The binder covers a mostly helical surface of an ANTAR domain-containing protein from Mycobacterium, where hydrophobic side chains lie among lysines, arginines and a few glutamates.

Target sequence: MLDATDAVVGASGHYIDLTDVLEQGHRDNLDKTLPKLFEARAVIEQAKGALRLVYGMNEEQAFKLLQWRSQENNTKLRALANRLVAELDSLTEVTSALRTEFDHLIMTVHERVNHRS

The starting design is a 64-residue minibinder that meets this surface with two helices: MSKKEELEMAKEIIEAIYIVQLIKIAIAKKSGASEEEVRALEADFAETKWAGQDVLDEMEKEAQ

Co-folded model of the target and the binder:
């Protein structure tokens, strides 16, 4: 059972299956709304990734940190995340230890893609 | 279609997405999923709620 909803939503284990909830005839509305939702989440996910690497926090903690800073400064969460991600390019050199660990990871992780999922 | 009509349609879609995720969480709890798995689903839902509200807030401004 493939439709535009299934094709748009799923890329990993985080996708939403909308076919069981939506009434027939909502496809045009879905095509307009889902991209907006994905765009809003995309920049947040990038900011969360950076926070997870730098602070070692999990996804829930990273999101809560962003929400806290957004609320404390009366700044839209999406705007905060956009600025954070944009400023990543300007950060100084990561520590040599972190770089060494990540170099090994990026050079070997493909060996584990099909290993006990 | 007017911007107010687009807003109302988006509300329906986003609410449906919330319902799907809530059902997934409920099923995971009843099927005995680990605490870690349930927390991950709840965190994903929290982010979806924020993203959905962000979209609706932006569309509401455009409709005024």
């Amino acid at each position: 059972m493939l439709d535009a909803t299934d094709a748009v939503v799923g890329a990993s284990g985080h996708y939403i299956d909308l076919t069981d909830v939506l009434e027939q005839g909502h496809r045009d509305n879905l095509d307009k709304t889902l991209p907006k939702l994905f765009e809003a989440r995309a920049v947040i996910e990038q900011a969360k990734g950076a926070l997870r690497l730098v602070y070692g926090m999990n996804e829930e903690q990273a999101f809560k940190l962003l929400q806290w800073r957004s609320q404390e400064n009366n700044t839209k969460l999406r705007a905060l995340a956009n600025r954070l991600v944009a400023e990543l390019d300007s950060l100084t050199e990561v520590t040599s230890a972190l770089r060494t660990e990540f170099d090994h990871l990026i050079m070997t992780v493909h060996e584990r893609v099909n290993h006990r999922s | 279609m007017s911007k107010k009509e687009e807003l109302e349609m988006a509300k329906e879609i986003i609410e449906a997405i919330y319902i799907v995720q809530l059902i997934k969480i409920a099923i995971a709890k009843k099927s005995g999923a680990s605490e870690e798995e349930v927390r991950a689903l709840e965190a994903d839902f929290a982010e979806t709620k924020w993203a959905g509200q962000d979209v609706l807030d932006e569309m509401e401004k455009e409709a005024q």

All structures and binding effects here are computed rather than measured. Each trial makes replacements in the running best, initially the starting design, and they carry forward only where stated.

## Trial 1

On binder helix 2, Asp44 and Glu47 form salt bridges with target Arg41, and Glu47 also meets target Lys48 and Phe63. What does Asp44→Val + Glu47→Phe do?

Predicted binding is far weaker, and the variant cannot be docked reliably. Removing both acids probably leaves target Arg41 without a charged partner.

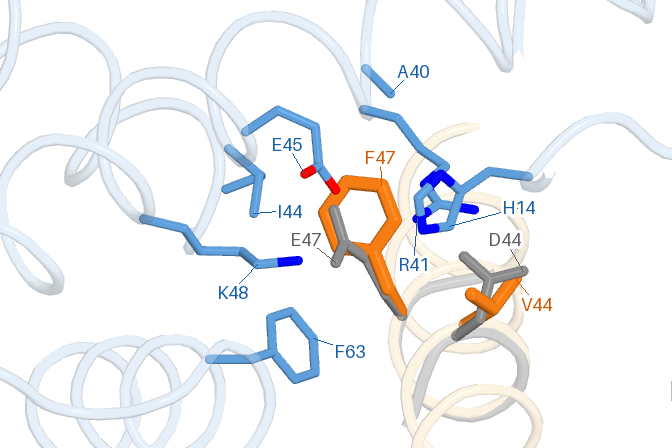
Asp44→Val + Glu47→Phe is overlaid on the earlier pose, with old side chains gray, new ones orange, and target residues, including Arg41, Lys48 and Phe63, blue. The close-ups each come from a single predicted structure, whose polar contacts are dashed; the text counts only contacts that most of the models share.

## Trial 2

Binder Glu12 grazes target His26, while Val55 rests against target Lys36 and Leu37. How does Glu12→Leu + Val55→Gln fare?

It is predicted to bind far worse, with no dependable pose. Polar glutamine may suit valine's hydrophobic contact poorly, though either replacement could be responsible.

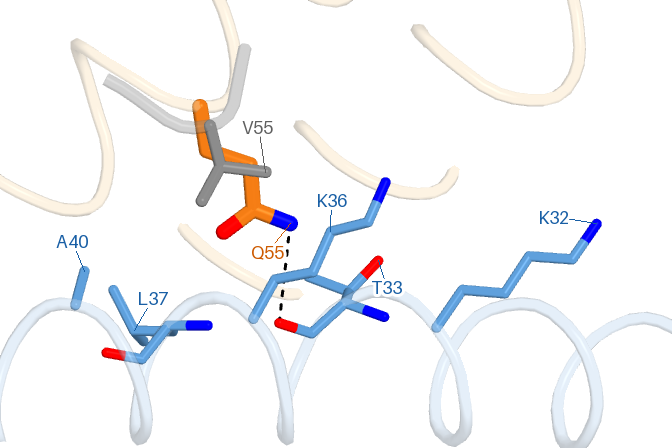
Val55→Gln is shown near target Lys36, Leu37 and Ala40.

## Trial 3

Binder Ala10 lightly touches target Thr33, and Asp57 pairs with target Lys76. What follows from Ala10→Arg + Asp57→Asn?

The pair is expected to reduce affinity greatly, and the binder's placement becomes uncertain. Arginine may bring unwanted bulk and positive charge near target lysines, while asparagine cannot keep the salt bridge.

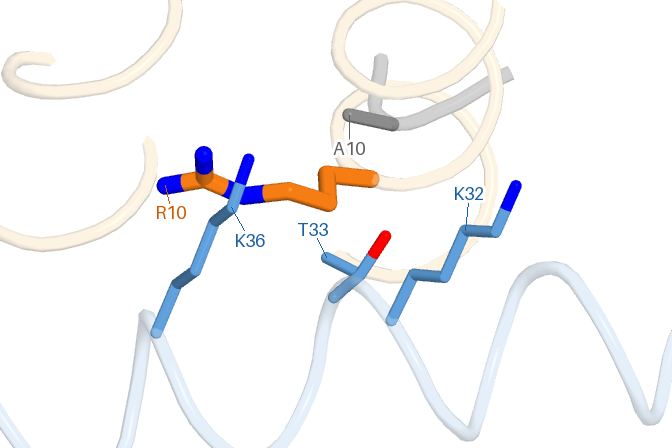
Ala10→Arg is overlaid on the earlier pose beside target Lys32, Thr33 and Lys36.

## Trial 4

Binder Ala51 sits against target Leu37 and Arg41, and Gly52 just reaches that leucine. What is the effect of Ala51→Met + Gly52→His?

The variant is expected to be a far weaker binder. No reliable pose emerges, but two larger side chains plausibly hold helix 2 away from the target.

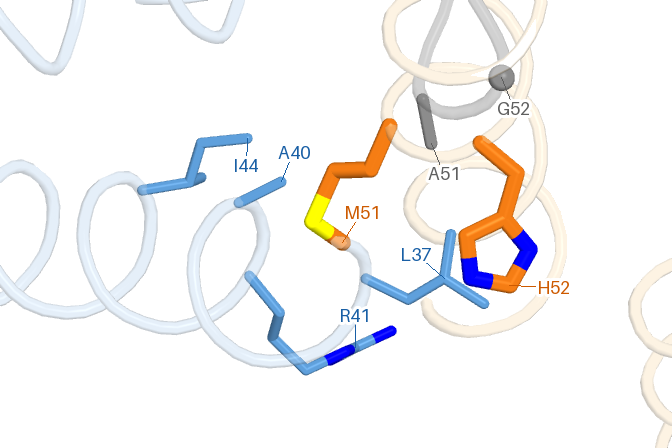
Ala51→Met + Gly52→His appears with target Leu37, Ala40, Arg41 and Ile44.

## Trial 5

Binder Glu6 brushes target Lys32, and Asp44 pairs with target Arg41. What happens with Glu6→Asp + Asp44→Ser?

Predicted binding is weaker, and the arrangement is uncertain. As in trial 1, losing the charge at binder position 44 is a possible cause, although shortening Glu6 may contribute.

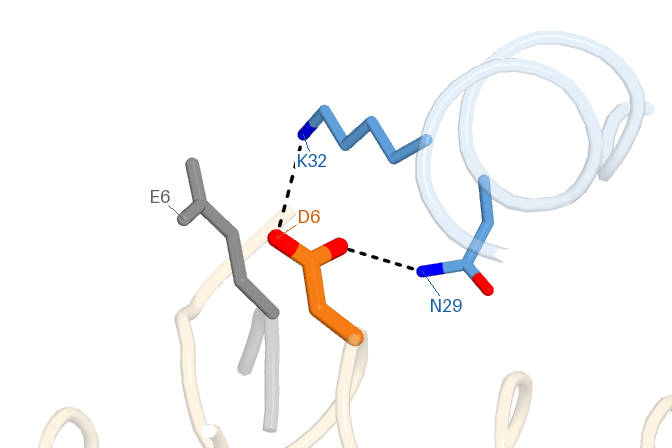
Glu6→Asp is shown beside target Asn29 and Lys32.

## Trial 6

Binder Glu47 bridges target Arg41 and Lys48, while Thr48 hydrogen-bonds to the same arginine. How does Glu47→Arg + Thr48→Arg compare?

It is predicted to be strongly deleterious, leaving no trustworthy pose. Two arginines facing positively charged target residues are likely to be repelled.

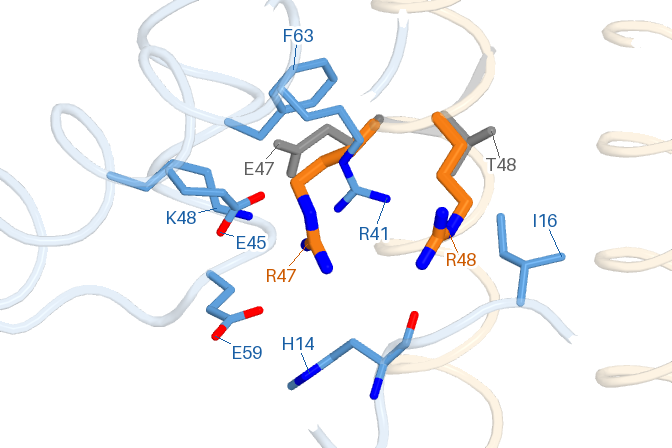
Glu47→Arg + Thr48→Arg is overlaid on the earlier pose near target Arg41, Glu45 and Lys48.

## Trial 7

Binder Lys24 has no lasting target contact, unlike the salt-bridging Glu47. What about Lys24→Arg + Glu47→Arg?

This variant is predicted to bind far worse and cannot be placed reliably. Since Lys24→Arg is conservative, suspicion falls on positive charge at binder position 47, even with Thr48 intact.

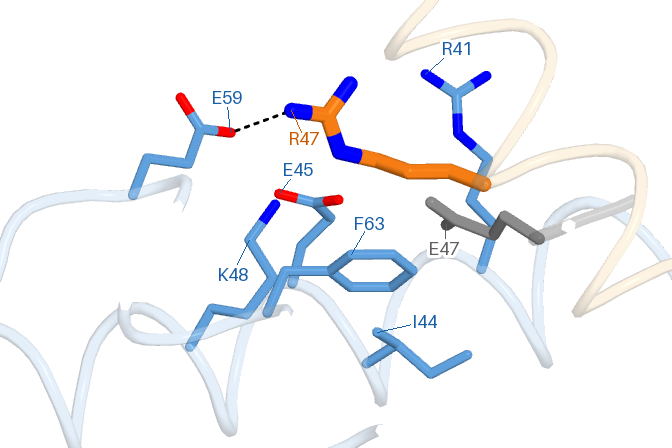
Glu47→Arg appears among target Arg41, Glu45, Lys48 and Phe63.

## Trial 8

On binder helix 1, Ile13 nestles among target Leu22, Asn29, Leu30 and Thr33, and Val20 skims target Leu18. What does Ile13→Leu + Val20→Ile change?

Predicted binding is about the same. In a shifted pose, binder Leu13 meets target Leu30, Thr33 and Leu34, while binder Ile20 has no consistent partner. This patch seems to accommodate a similar hydrophobic shape.

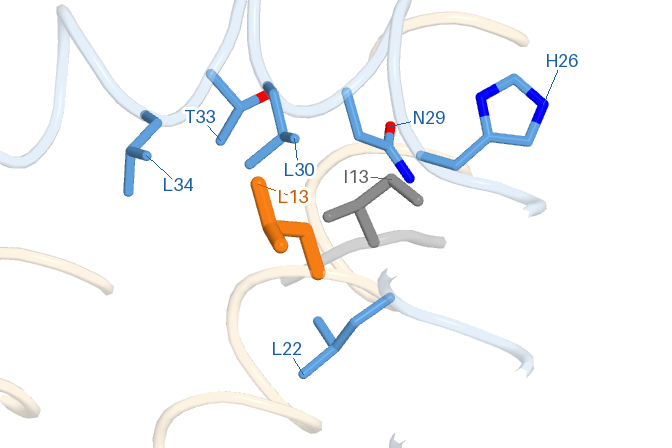
Ile13→Leu is shown with target Leu22, Asn29, Leu30, Thr33 and Leu34.

## Trial 9

Binder Glu47 pairs with target Arg41 and Lys48 but lies near the like-charged target Glu45, and binder Lys61 makes no regular contact. How does Glu47→Met + Lys61→Ala fare?

The pair is predicted to be neutral. Binder Met47 lies against target Ile44, Glu45, Lys48 and Phe63, and binder Glu58 gains a salt bridge to target Arg78. Packing and reduced repulsion may offset the lost bridges, so an acid at position 47 appears dispensable.

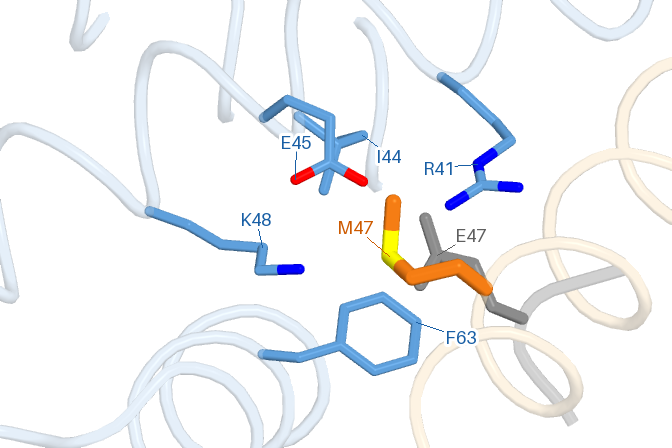
Glu47→Met appears with target Arg41, Ile44, Glu45, Lys48 and Phe63.

## Trial 10

Binder Ile17 only grazes target Leu34 and Leu37, while Ala43 rests on target Glu60. What comes of Ile17→Val + Ala43→Ile?

The variant is predicted to bind far better and becomes the running best. Binder Val17 settles against target Leu37, Ile43 reaches target Phe63 as well as Glu60, and binder Ile13 adds target Leu34. Trimming one side chain may seat helix 1 more closely while enlarging the other fills space beside helix 2, but their contributions cannot be separated.

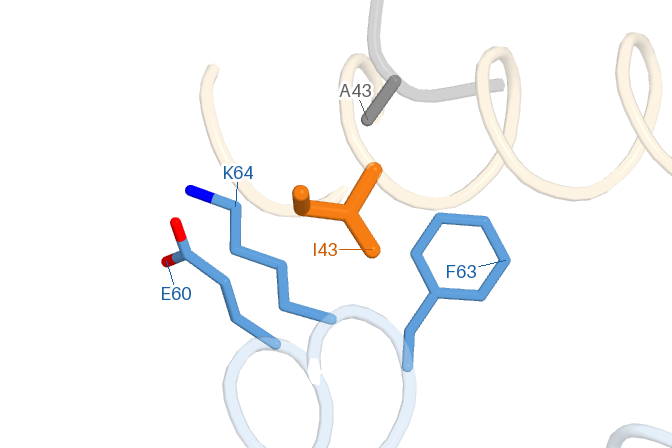
Ala43→Ile is shown beside target Glu60, Phe63 and Lys64.

## Trial 11

Binder Met9 lies against target His26 and Asn29, and Asp44 holds target Arg41 by a salt bridge and a backbone hydrogen bond. What does Met9→Glu + Asp44→Glu do?

It is expected to reduce affinity. Both positions keep their partners, but Glu44 retains the salt bridge without the hydrogen bond, and binder Ala10 loses its backbone bond to target Asn29. The longer acid may fit less well, or position 9 may prefer a nonpolar residue.

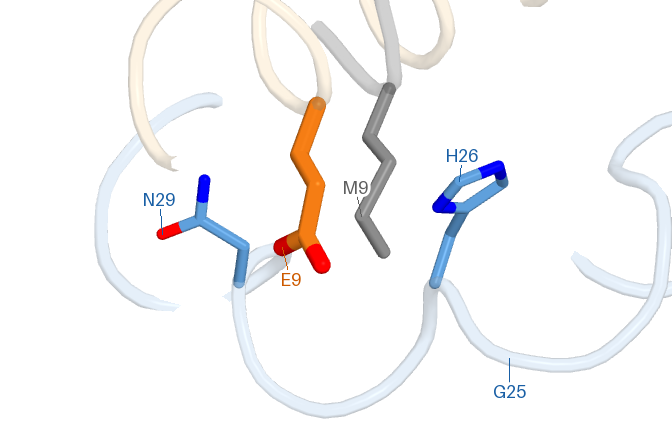
Met9→Glu appears near target Gly25, His26 and Asn29.

## Trial 12

Binder Ala10 now sits against target Thr33 and bonds through its backbone to target Asn29, while binder Ile19 has no stable contact. What follows from Ala10→Met + Ile19→Arg?

Predicted binding is far weaker. Met10 reaches target Thr33 and Lys36, and Arg19 grazes target Val21, but the pose moves and binder Glu6, Ile13 and Ile14 lose contacts. Together with trial 3, this suggests little room at position 10.

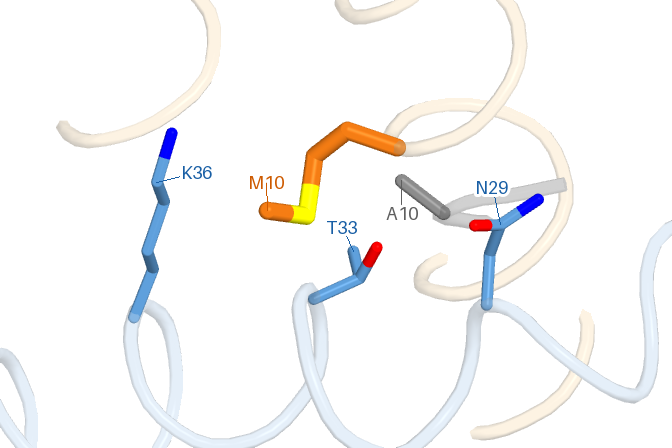
Ala10→Met is shown with target Asn29, Thr33 and Lys36.

## Trial 13

Binder Trp50 lies across target Phe63, Gln67, Gln71 and Leu77, whereas binder Ile23 lacks a steady partner. How does Ile23→Asn + Trp50→Glu compare?

The pair is expected to enhance affinity and joins the running best. Glu50 hydrogen-bonds to target Gln67 and still touches target Leu77, while binder Asn23 remains unengaged. A polar side chain may suit this glutamine-lined patch, although neither replacement is tested alone.

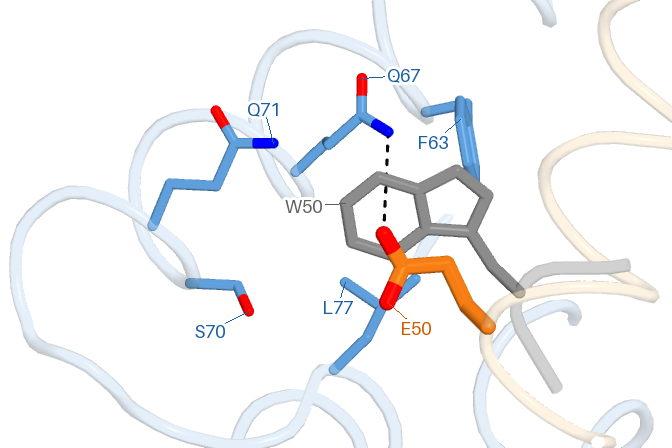
Trp50→Glu appears among target Phe63, Gln67, Gln71 and Leu77.

## Trial 14

Binder Arg39 and Asp57 form salt bridges with target Glu60 and Lys76, respectively. What happens with Arg39→Gln + Asp57→Pro?

The variant is expected to be a weaker binder. Gln39 hydrogen-bonds to target Glu60, and Pro57 scarcely reaches target Lys76. Losing both bridges probably costs more than new contacts elsewhere return, and proline may also distort helix 2.

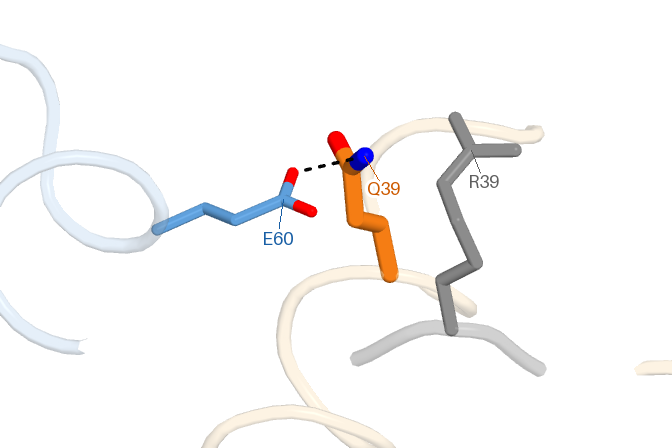
Arg39→Gln is shown beside target Glu60.

## Trial 15

Binder Glu6 now forms a salt bridge with target Lys32, and Ala46 leans on target Phe63. What is the effect of Glu6→Arg + Ala46→Gly?

It is predicted to be deleterious. Arg6 puts positive charge near target Lys32, and Gly46 keeps little contact with target Phe63. Repulsion, lost packing and glycine's tendency to loosen helices could each contribute.

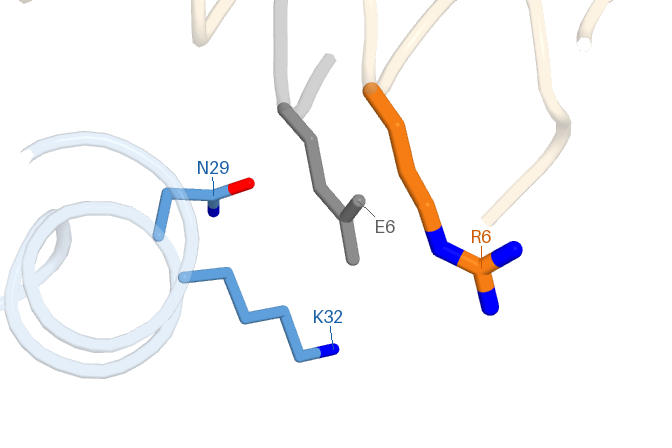
Glu6→Arg appears with target Asn29 and Lys32.

## Trial 16

Neither Glu42 nor Lys49 of the binder touches the target consistently. What does Glu42→Gln + Lys49→Arg do?

Predicted binding is essentially unchanged. The new residues also stay out of steady contact, which likely explains the tolerance.

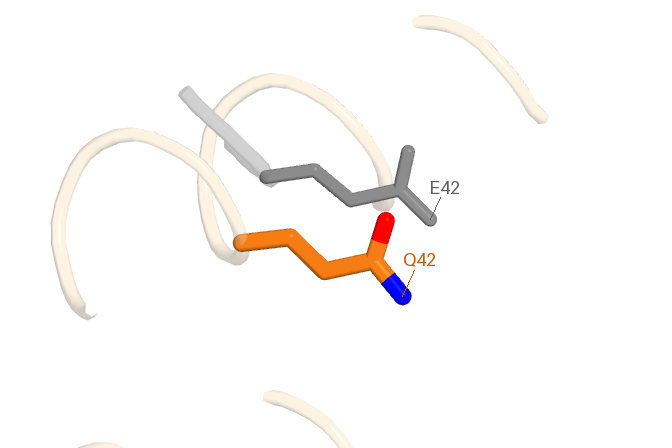
Glu42→Gln is shown with no target residue close enough to draw.

## Trial 17

Binder Val20 rests against target Ile16, while binder Lys30 has no lasting contact. How does Val20→Met + Lys30→Arg fare?

The pair is predicted to be neutral. Met20 only brushes target Val8, and binder Arg30 remains unengaged, suggesting that valine's contact contributes little.

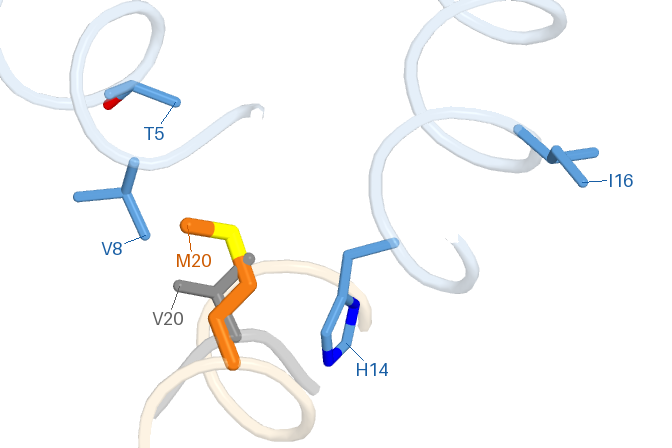
Val20→Met appears near target Val8, His14 and Ile16.

## The resulting design

The overall best comes from trial 13 and carries Ile17→Val + Ile23→Asn + Ala43→Ile + Trp50→Glu. It is predicted to bind far better than the starting design, with a confidently modelled interface.

Final sequence: MSKKEELEMAKEIIEAVYIVQLNKIAIAKKSGASEEEVRALEIDFAETKEAGQDVLDEMEKEAQ

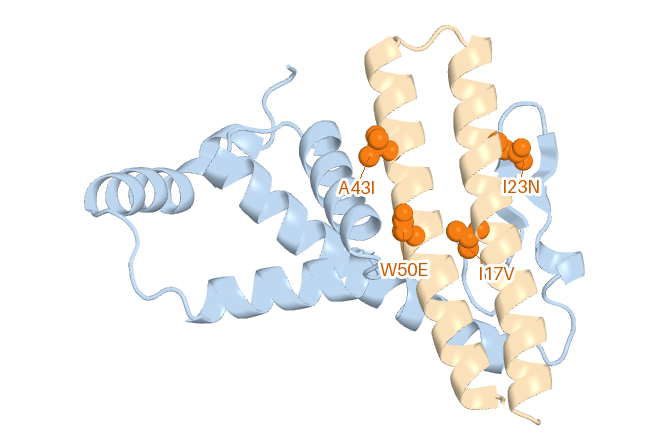
The final complex shows the target in pale blue and the binder in pale orange, with side chains that differ from the start as orange spheres.

Because replacements come in pairs, preferences at single positions are inferences. On binder helix 1, the predictions favor a compact hydrophobic face along the target stretch from His26 to Leu37: Met9, a small Ala10, isoleucine or leucine at 13, and Val17. On helix 2, they favor Ile43 and Ala46 against target Phe63, small residues at 51 and 52, and nonpolar Val55. Glutamate at 50 offers target Gln67 a hydrogen-bond partner.

Around this packing, the predictions favor complementary charges, with binder Glu6 facing target Lys32, Arg39 facing target Glu60, Asp44 facing target Arg41, and binder Asp54, Asp57 and Glu58 facing target Lys76 and Arg78. Binder position 47 accepts glutamate or methionine. The predictions disfavor arginine at binder positions 6, 47 and 48, bulk at 10, 51 and 52, replacing Asp44, and introducing glycine or proline into the contacting part of helix 2.